A phenylalanine on a loop of the target, a protein-serine/threonine phosphatase from Sauria, presents its aromatic ring to the third helix of an 85-residue minibinder.

Target sequence: MTALPSYLYLSLSPPPSSPSPPSHAGAQNPSPSKKPRNRSIFQSLFCCLCHDNSEPIPVNNNAPLLVEENGSVPKATVKYLLPETKPQDSSKICVVIDLDETLVHSSFKPVNNADFIIPVEIDGVMHQVYVLKRPHVDEFLRRMGELFECVLFTASLAKYADPVADLLDKWGAFRARLFRESCVFHRGNYVKDLSRLGRDLTRIIIVDNSPASYVFHPDNAVPVASWFDNMADTELLDLLPFFERLSKVDDVYTVLKQHRTSS

Starting binder: MDDDDDDDDDDEIEELLKEILKELGLDPSSFRPDFLEVLVEIVKRYGRDGSLSEIIEYIIFFLELFGYLDDETIEKLKEYVRSRR

Besides this residue, Phe108, the site includes the target loop bearing Phe228 and Asp229 and a hydrophobic helical face from Ile41 to Leu49. All structures and outcomes here are computed predictions, not laboratory measurements. Each mutant is made from, and compared with, the baseline, meaning the best design so far.

## Mutant 1: L69R

The L69R mutant is predicted to bind less tightly than the baseline. Leu69, in a binder loop, only grazes target Tyr190, whereas arginine hydrogen-bonds to the backbone of target Gly188 in a shifted pose. That bond may not repay the cost of drawing a charged group out of water. Leucine is retained.

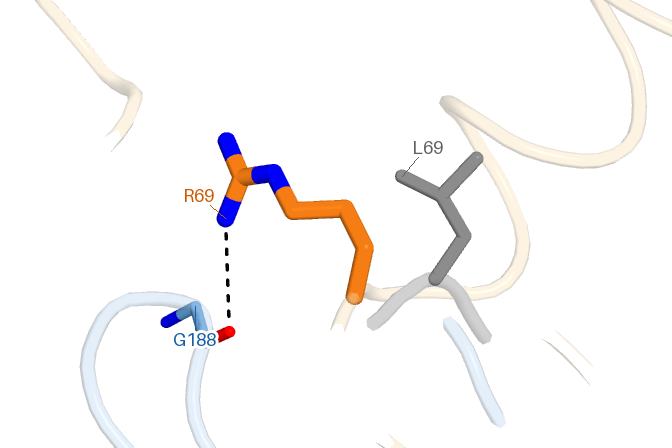
L69R beside target Gly188, with the old side chain gray, the new one orange and target residues blue. Throughout, dashed lines are the polar contacts of just the one model drawn; some don't hold up in repeat predictions, and the text doesn't count them.

## Mutant 2: L52F

L52F, in the binder's third helix, disfavors binding in the model. Leucine rests against target Asn38 and Ile41, but phenylalanine finds no stable partner and the binder docks differently. The rigid ring probably fits this helical surface poorly, and the mutation is dropped.

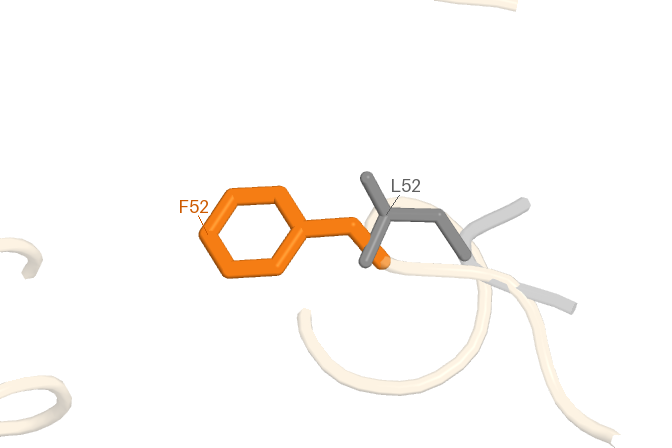
L52F, with no target residue near enough to draw.

## Mutant 3: F66Y+G67F+L77W

The model indicates that F66Y+G67F+L77W greatly weakens the interface. In the baseline, Phe66 of helix 3 meets target Asp100 and Tyr160, loop residue Gly67 brushes target Ala155, Arg180 and Tyr190, and Leu77 of helix 4 meets target Leu45. The mutant cannot be placed reliably, so its contacts are unknown. Crowding is plausible because every residue grows, but no single mutation can be blamed. None is kept.

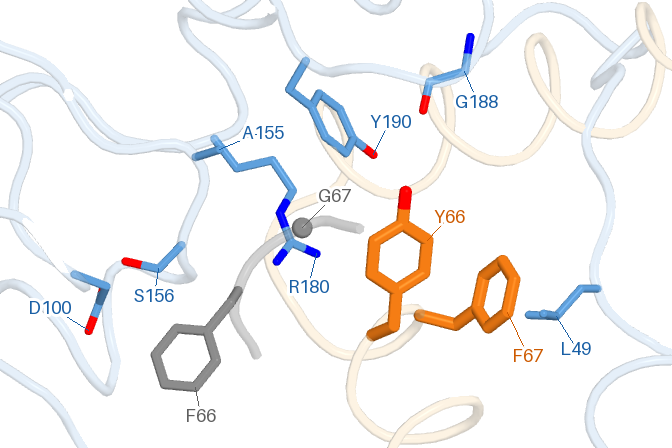
F66Y and G67F laid onto the earlier pose, among target residues including Asp100, Ala155, Arg180 and Tyr190.

## Mutant 4: E57N

The E57N mutant has lower predicted affinity than the baseline. Glu57, on binder helix 3, has only marginal contact with target His127, and asparagine loses even that as the pose shifts. So small a loss does not readily explain the result. Glutamate stays.

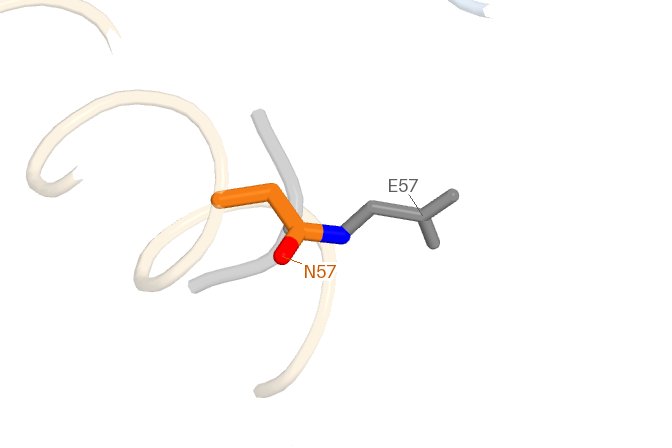
E57N, with no target residue within drawing range.

## Mutant 5: E19P

Once E19P is introduced, the binder is predicted to be neither tighter nor weaker. Neither residue at this helix 1 position holds a contact with the target, although the shifted pose brings binder Arg32 to target Asn189 and binder Glu37 to target Ser226. Proline usually strains a helix, yet no net penalty appears here. The baseline is unchanged.

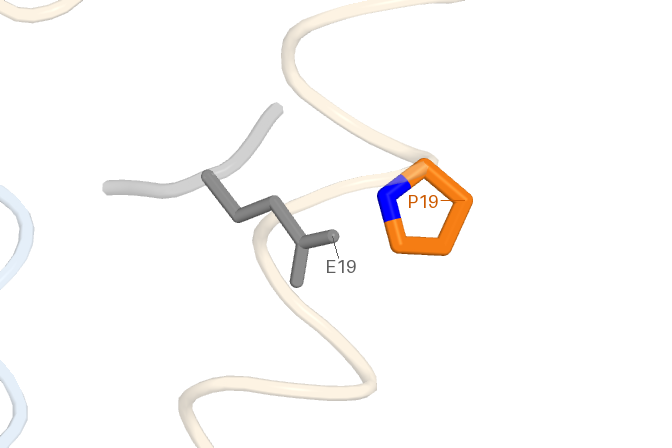
E19P, with no target residue close enough to show.

## Mutant 6: E37A+R45E+Y58D

The E37A+R45E+Y58D mutant forms a tighter predicted complex than the baseline. On binder helix 2, Arg45 hydrogen-bonds to target His105 and pairs with target Asp229. Glu45 gives up the salt bridge but bonds to target His105 and Ser107, and makes a backbone hydrogen bond with target Lys109. Binder position 37 remains peripheral, while Asp58 on helix 3 loses most of the tyrosine's packing against target Phe108.

In the shifted pose, binder Val38, Asp49 and Phe66 also gain contacts with target Glu101, Lys109 and Ser106, respectively. Acidic groups plausibly suit this patch of hydrogen-bond donors and positive charge, although the mutations' contributions cannot be separated. All three are carried forward.

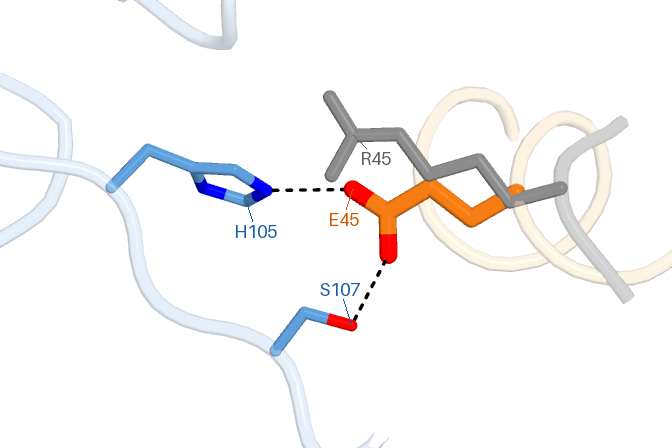
R45E with target His105 and Ser107.

## Mutant 7: R32Q

R32Q, in the loop before binder helix 2, has a neutral influence on modelled binding. Arginine hydrogen-bonds to target Asn189 and lies against target Ala212, while glutamine makes no lasting contact. New contacts, from binder Asp34 to target Pro211 and binder Tyr46 to target Phe108, may compensate. The baseline keeps arginine.

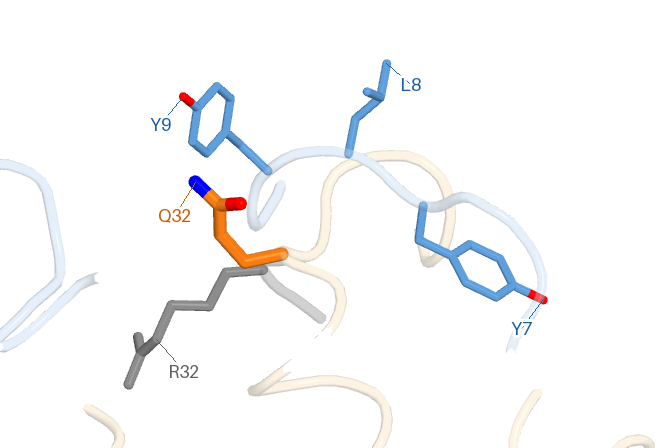
R32Q with target Tyr7, Leu8 and Tyr9.

## Mutant 8: V38A

According to the model, V38A weakens the interface. Val38, on binder helix 2, sits against target Glu101 and Phe228, whereas alanine scarcely reaches the ring. Binder Asp34 and Phe66 also lose packing as the pose moves. Valine's branched side chain appears to help seat the helix, and it is retained.

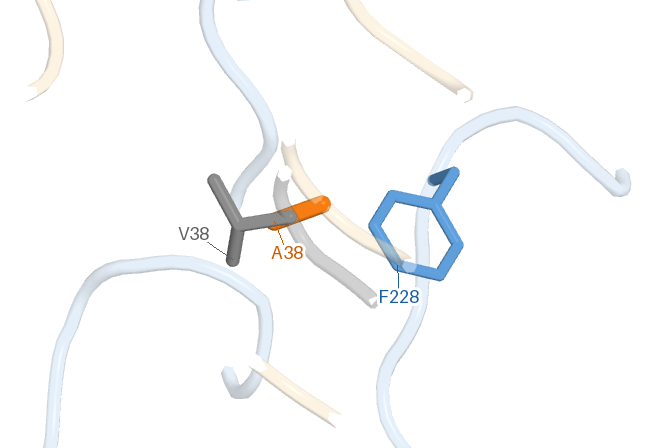
V38A beside target Phe228.

## Mutant 9: F61T

Predicted affinity is higher for F61T than for the baseline. Phe61, on binder helix 3, contacts target Phe108, Ile122 and His127, and threonine keeps the first two. The pose shifts, bringing binder Ile13 onto target Phe42 and binder Leu16 onto target Asn38 and Arg39, although binder Asp49 loses its salt bridge. The smaller side chain may let helix 1 settle against the target helix. F61T joins the baseline.

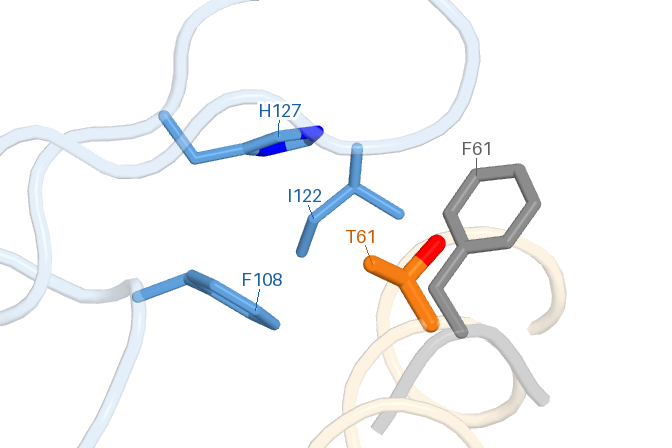
F61T with target Phe108, Ile122 and His127.

## Mutant 10: R32Q+G47M+D71E

With R32Q+G47M+D71E, the design becomes a far weaker predicted binder. Gln32 forfeits arginine's hydrogen bonds to target Asn189 and Ser210 and its packing with target Pro58, Val59 and Ala212. In another binder loop, Met47 loses glycine's light contact with target Arg37 and Ile41, while position 71 on helix 4 stays marginal. Binder Ile13 and Leu16 both leave target Phe42.

R32Q alone is neutral on an earlier baseline, but arginine is more extensively engaged in this one, so it remains a possible cause alongside the other two. The set is discarded.

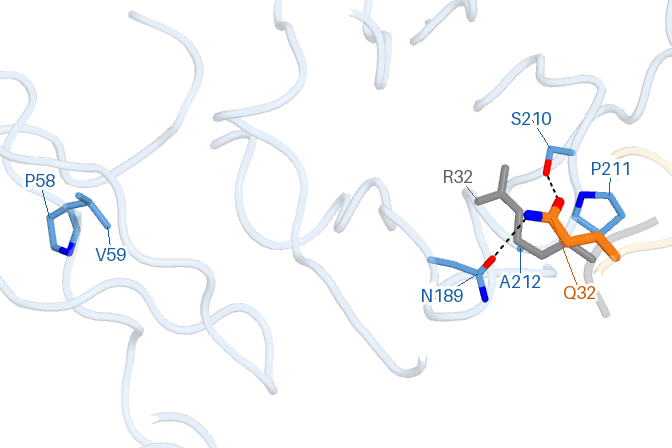
R32Q with target Pro58, Val59, Asn189, Ser210, Pro211 and Ala212.

## Mutant 11: L77A

The L77A mutant is expected to bind less tightly than the baseline. Leu77, on binder helix 4, now lies against target Cys48 and Leu49. Alanine holds neither, and binder Ile13 and Leu16 lose contacts too. A longer nonpolar side chain seems necessary to reach this end of the target helix, so leucine stays.

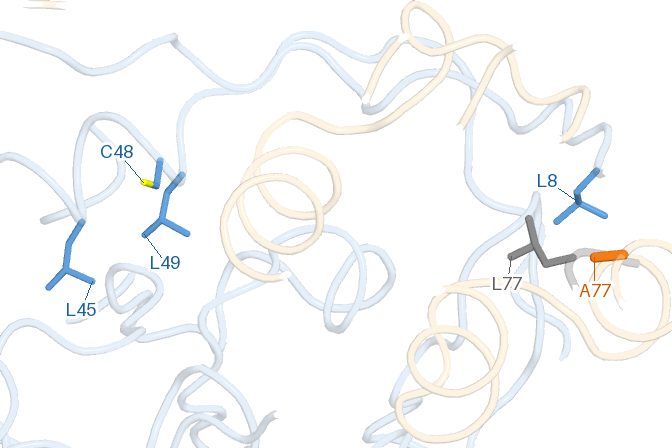
L77A with target Leu8, Leu45, Cys48 and Leu49.

## Mutant 12: Y46L

Y46L, on binder helix 2, strongly disfavors predicted binding. Tyrosine lies against target Phe108 and Lys109 and hydrogen-bonds to the Phe108 backbone. Leucine makes no persistent contact, and the binder adopts another pose. Losing both ring and hydroxyl probably removes an anchor, and the mutation is rejected.

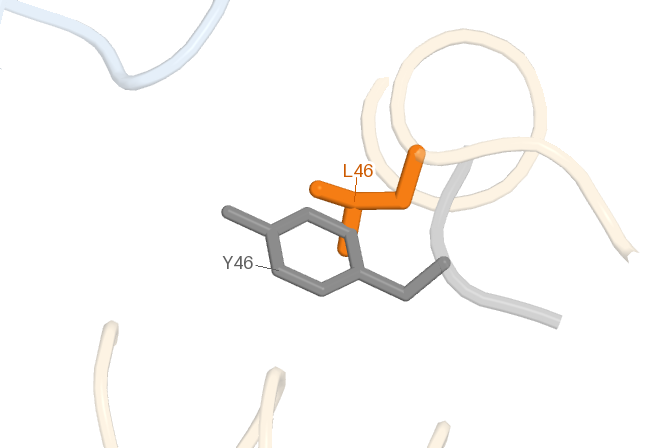
Y46L, with no target residue near enough to appear.

## Mutant 13: L52A

The model finds that L52A greatly weakens the interface. Leu52 of binder helix 3 contacts target Ser40 and Ile41, while alanine merely skims target Ser44 and Leu45, and binder helix 1 changes partners along the target helix. Together with L52F, this suggests a site matched to leucine's size and shape, since a larger and a smaller residue both fare worse. Leucine is kept.

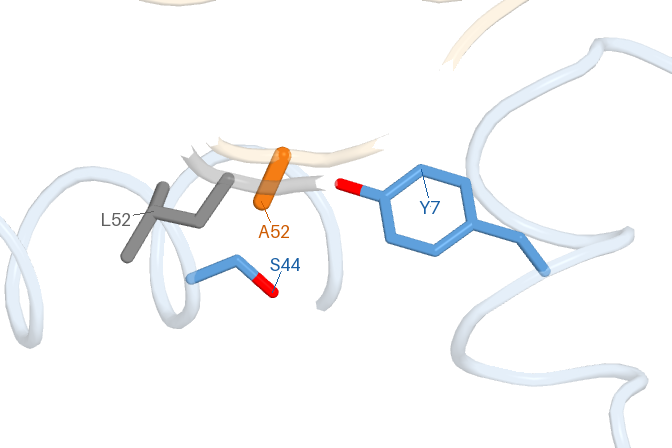
L52A with target Tyr7 and Ser44.

## Mutant 14: E41Q

The E41Q mutant shows higher computed affinity than the baseline. Glu41, on binder helix 2, rests on target Phe228 but places its negative charge near target Asp229. Glutamine preserves the packing without the charge, and binder Ala37 closes onto the same ring. Relief of repulsion is the likely explanation, and E41Q is carried forward.

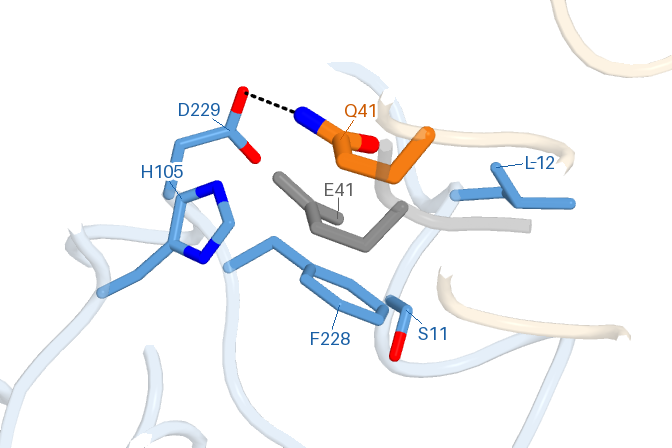
E41Q among target residues including His105, Phe228 and Asp229.

## Mutant 15: D3S

After D3S is introduced, predicted binding is about the same. Neither side chain engages the target steadily from the binder's N-terminal loop. The pose shifts and binder Asp9 loses its salt bridge with target Lys34, apparently at little cost. The mutation is not adopted.

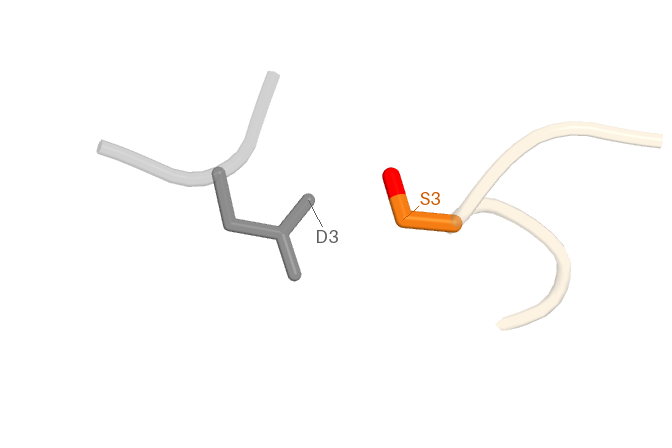
D3S, with no target residue close enough to draw.

## Mutant 16: Y46L

On the baseline that now includes E41Q, the Y46L complex is again predicted to be far less tight. Leucine only brushes target Phe108, losing tyrosine's hydrogen bond to that residue's backbone and its packing with target Lys109. Contacts along binder helix 1 also rearrange. The repeated result supports an anchoring role for Tyr46 on helix 2, which remains in place.

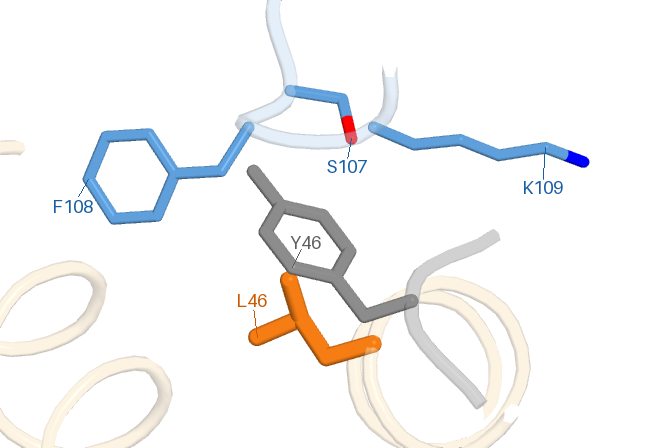
Y46L with target Ser107, Phe108 and Lys109.

## Mutant 17: D10N+L65I+D70S

In the model, D10N+L65I+D70S weakens the interface. Binder position 10, on helix 1, has no stable contact before or after, and loop position 70 stays against target Phe185. On helix 3, Ile65 keeps leucine's backbone hydrogen bonds with target Leu157 and Arg180 and most of its packing, but trades packing against target Leu157 for Val120. Binder Ala37 also leaves target Phe228, though binder Arg32 and Arg48 gain contacts. These exchanges give no clear explanation and isolate no single mutation. None is retained.

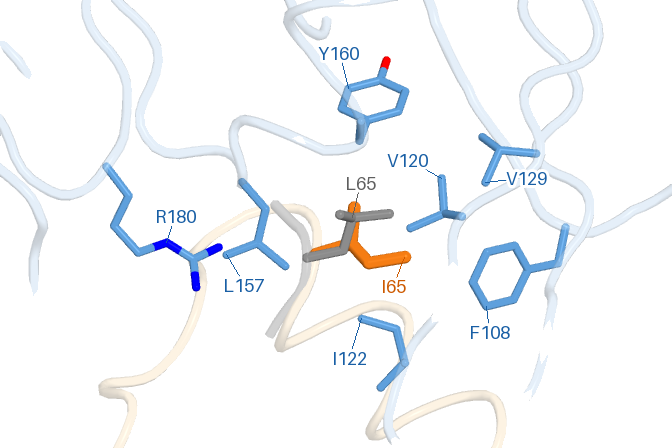
L65I among target residues including Phe108, Val120, Ile122, Leu157 and Tyr160.

## The final design and the target's preferences

The best design carries E37A+E41Q+R45E+Y58D+F61T. It is predicted to bind far better than the starting binder, with a confidently modelled interface.

Final binder: MDDDDDDDDDDEIEELLKEILKELGLDPSSFRPDFLAVLVQIVKEYGRDGSLSEIIEDIITFLELFGYLDDETIEKLKEYVRSRR

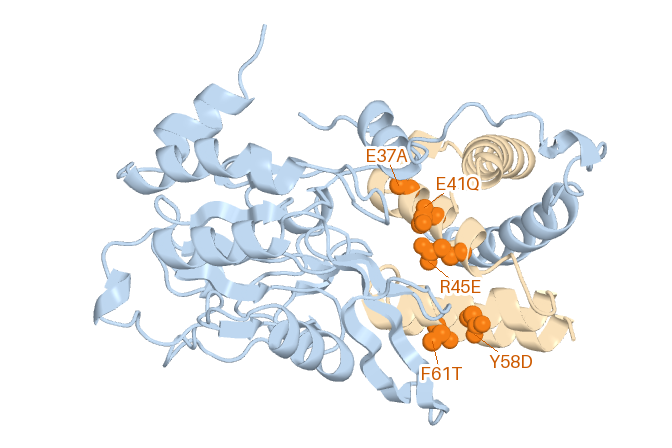
The final complex, with the target pale blue, the binder pale orange and side chains that differ from the start as orange spheres.

Around target Phe108, the predictions favor a binder that combines packing with hydrogen bonds. Tyrosine at binder position 46 supplies both and is the best-supported anchor, while threonine suits position 61 better than phenylalanine. Binder Leu65 and Phe66 provide nonpolar contact with target Tyr160, though neither is tested alone. Acidic residues at binder positions 45 and 58 complement target His105, Ser107 and Lys109, with the caveat that they arrive together with Ala37.

Near target Phe228 and Asp229, the predictions favor valine at binder position 38 and uncharged glutamine at 41. Along the target's hydrophobic helix, they favor leucines at binder positions 52 and 77, accompanied by the nonpolar face of helix 1. They disfavor trimming Val38, Leu52 or Leu77 to alanine, placing phenylalanine at 52, leucine at 46, asparagine at 57 or arginine at 69, and enlarging positions 66, 67 and 77 together. The combinations R32Q+G47M+D71E and D10N+L65I+D70S are likewise disfavored. Overall, modelled binding appears to depend more on matching local shape and charge than on adding bulk.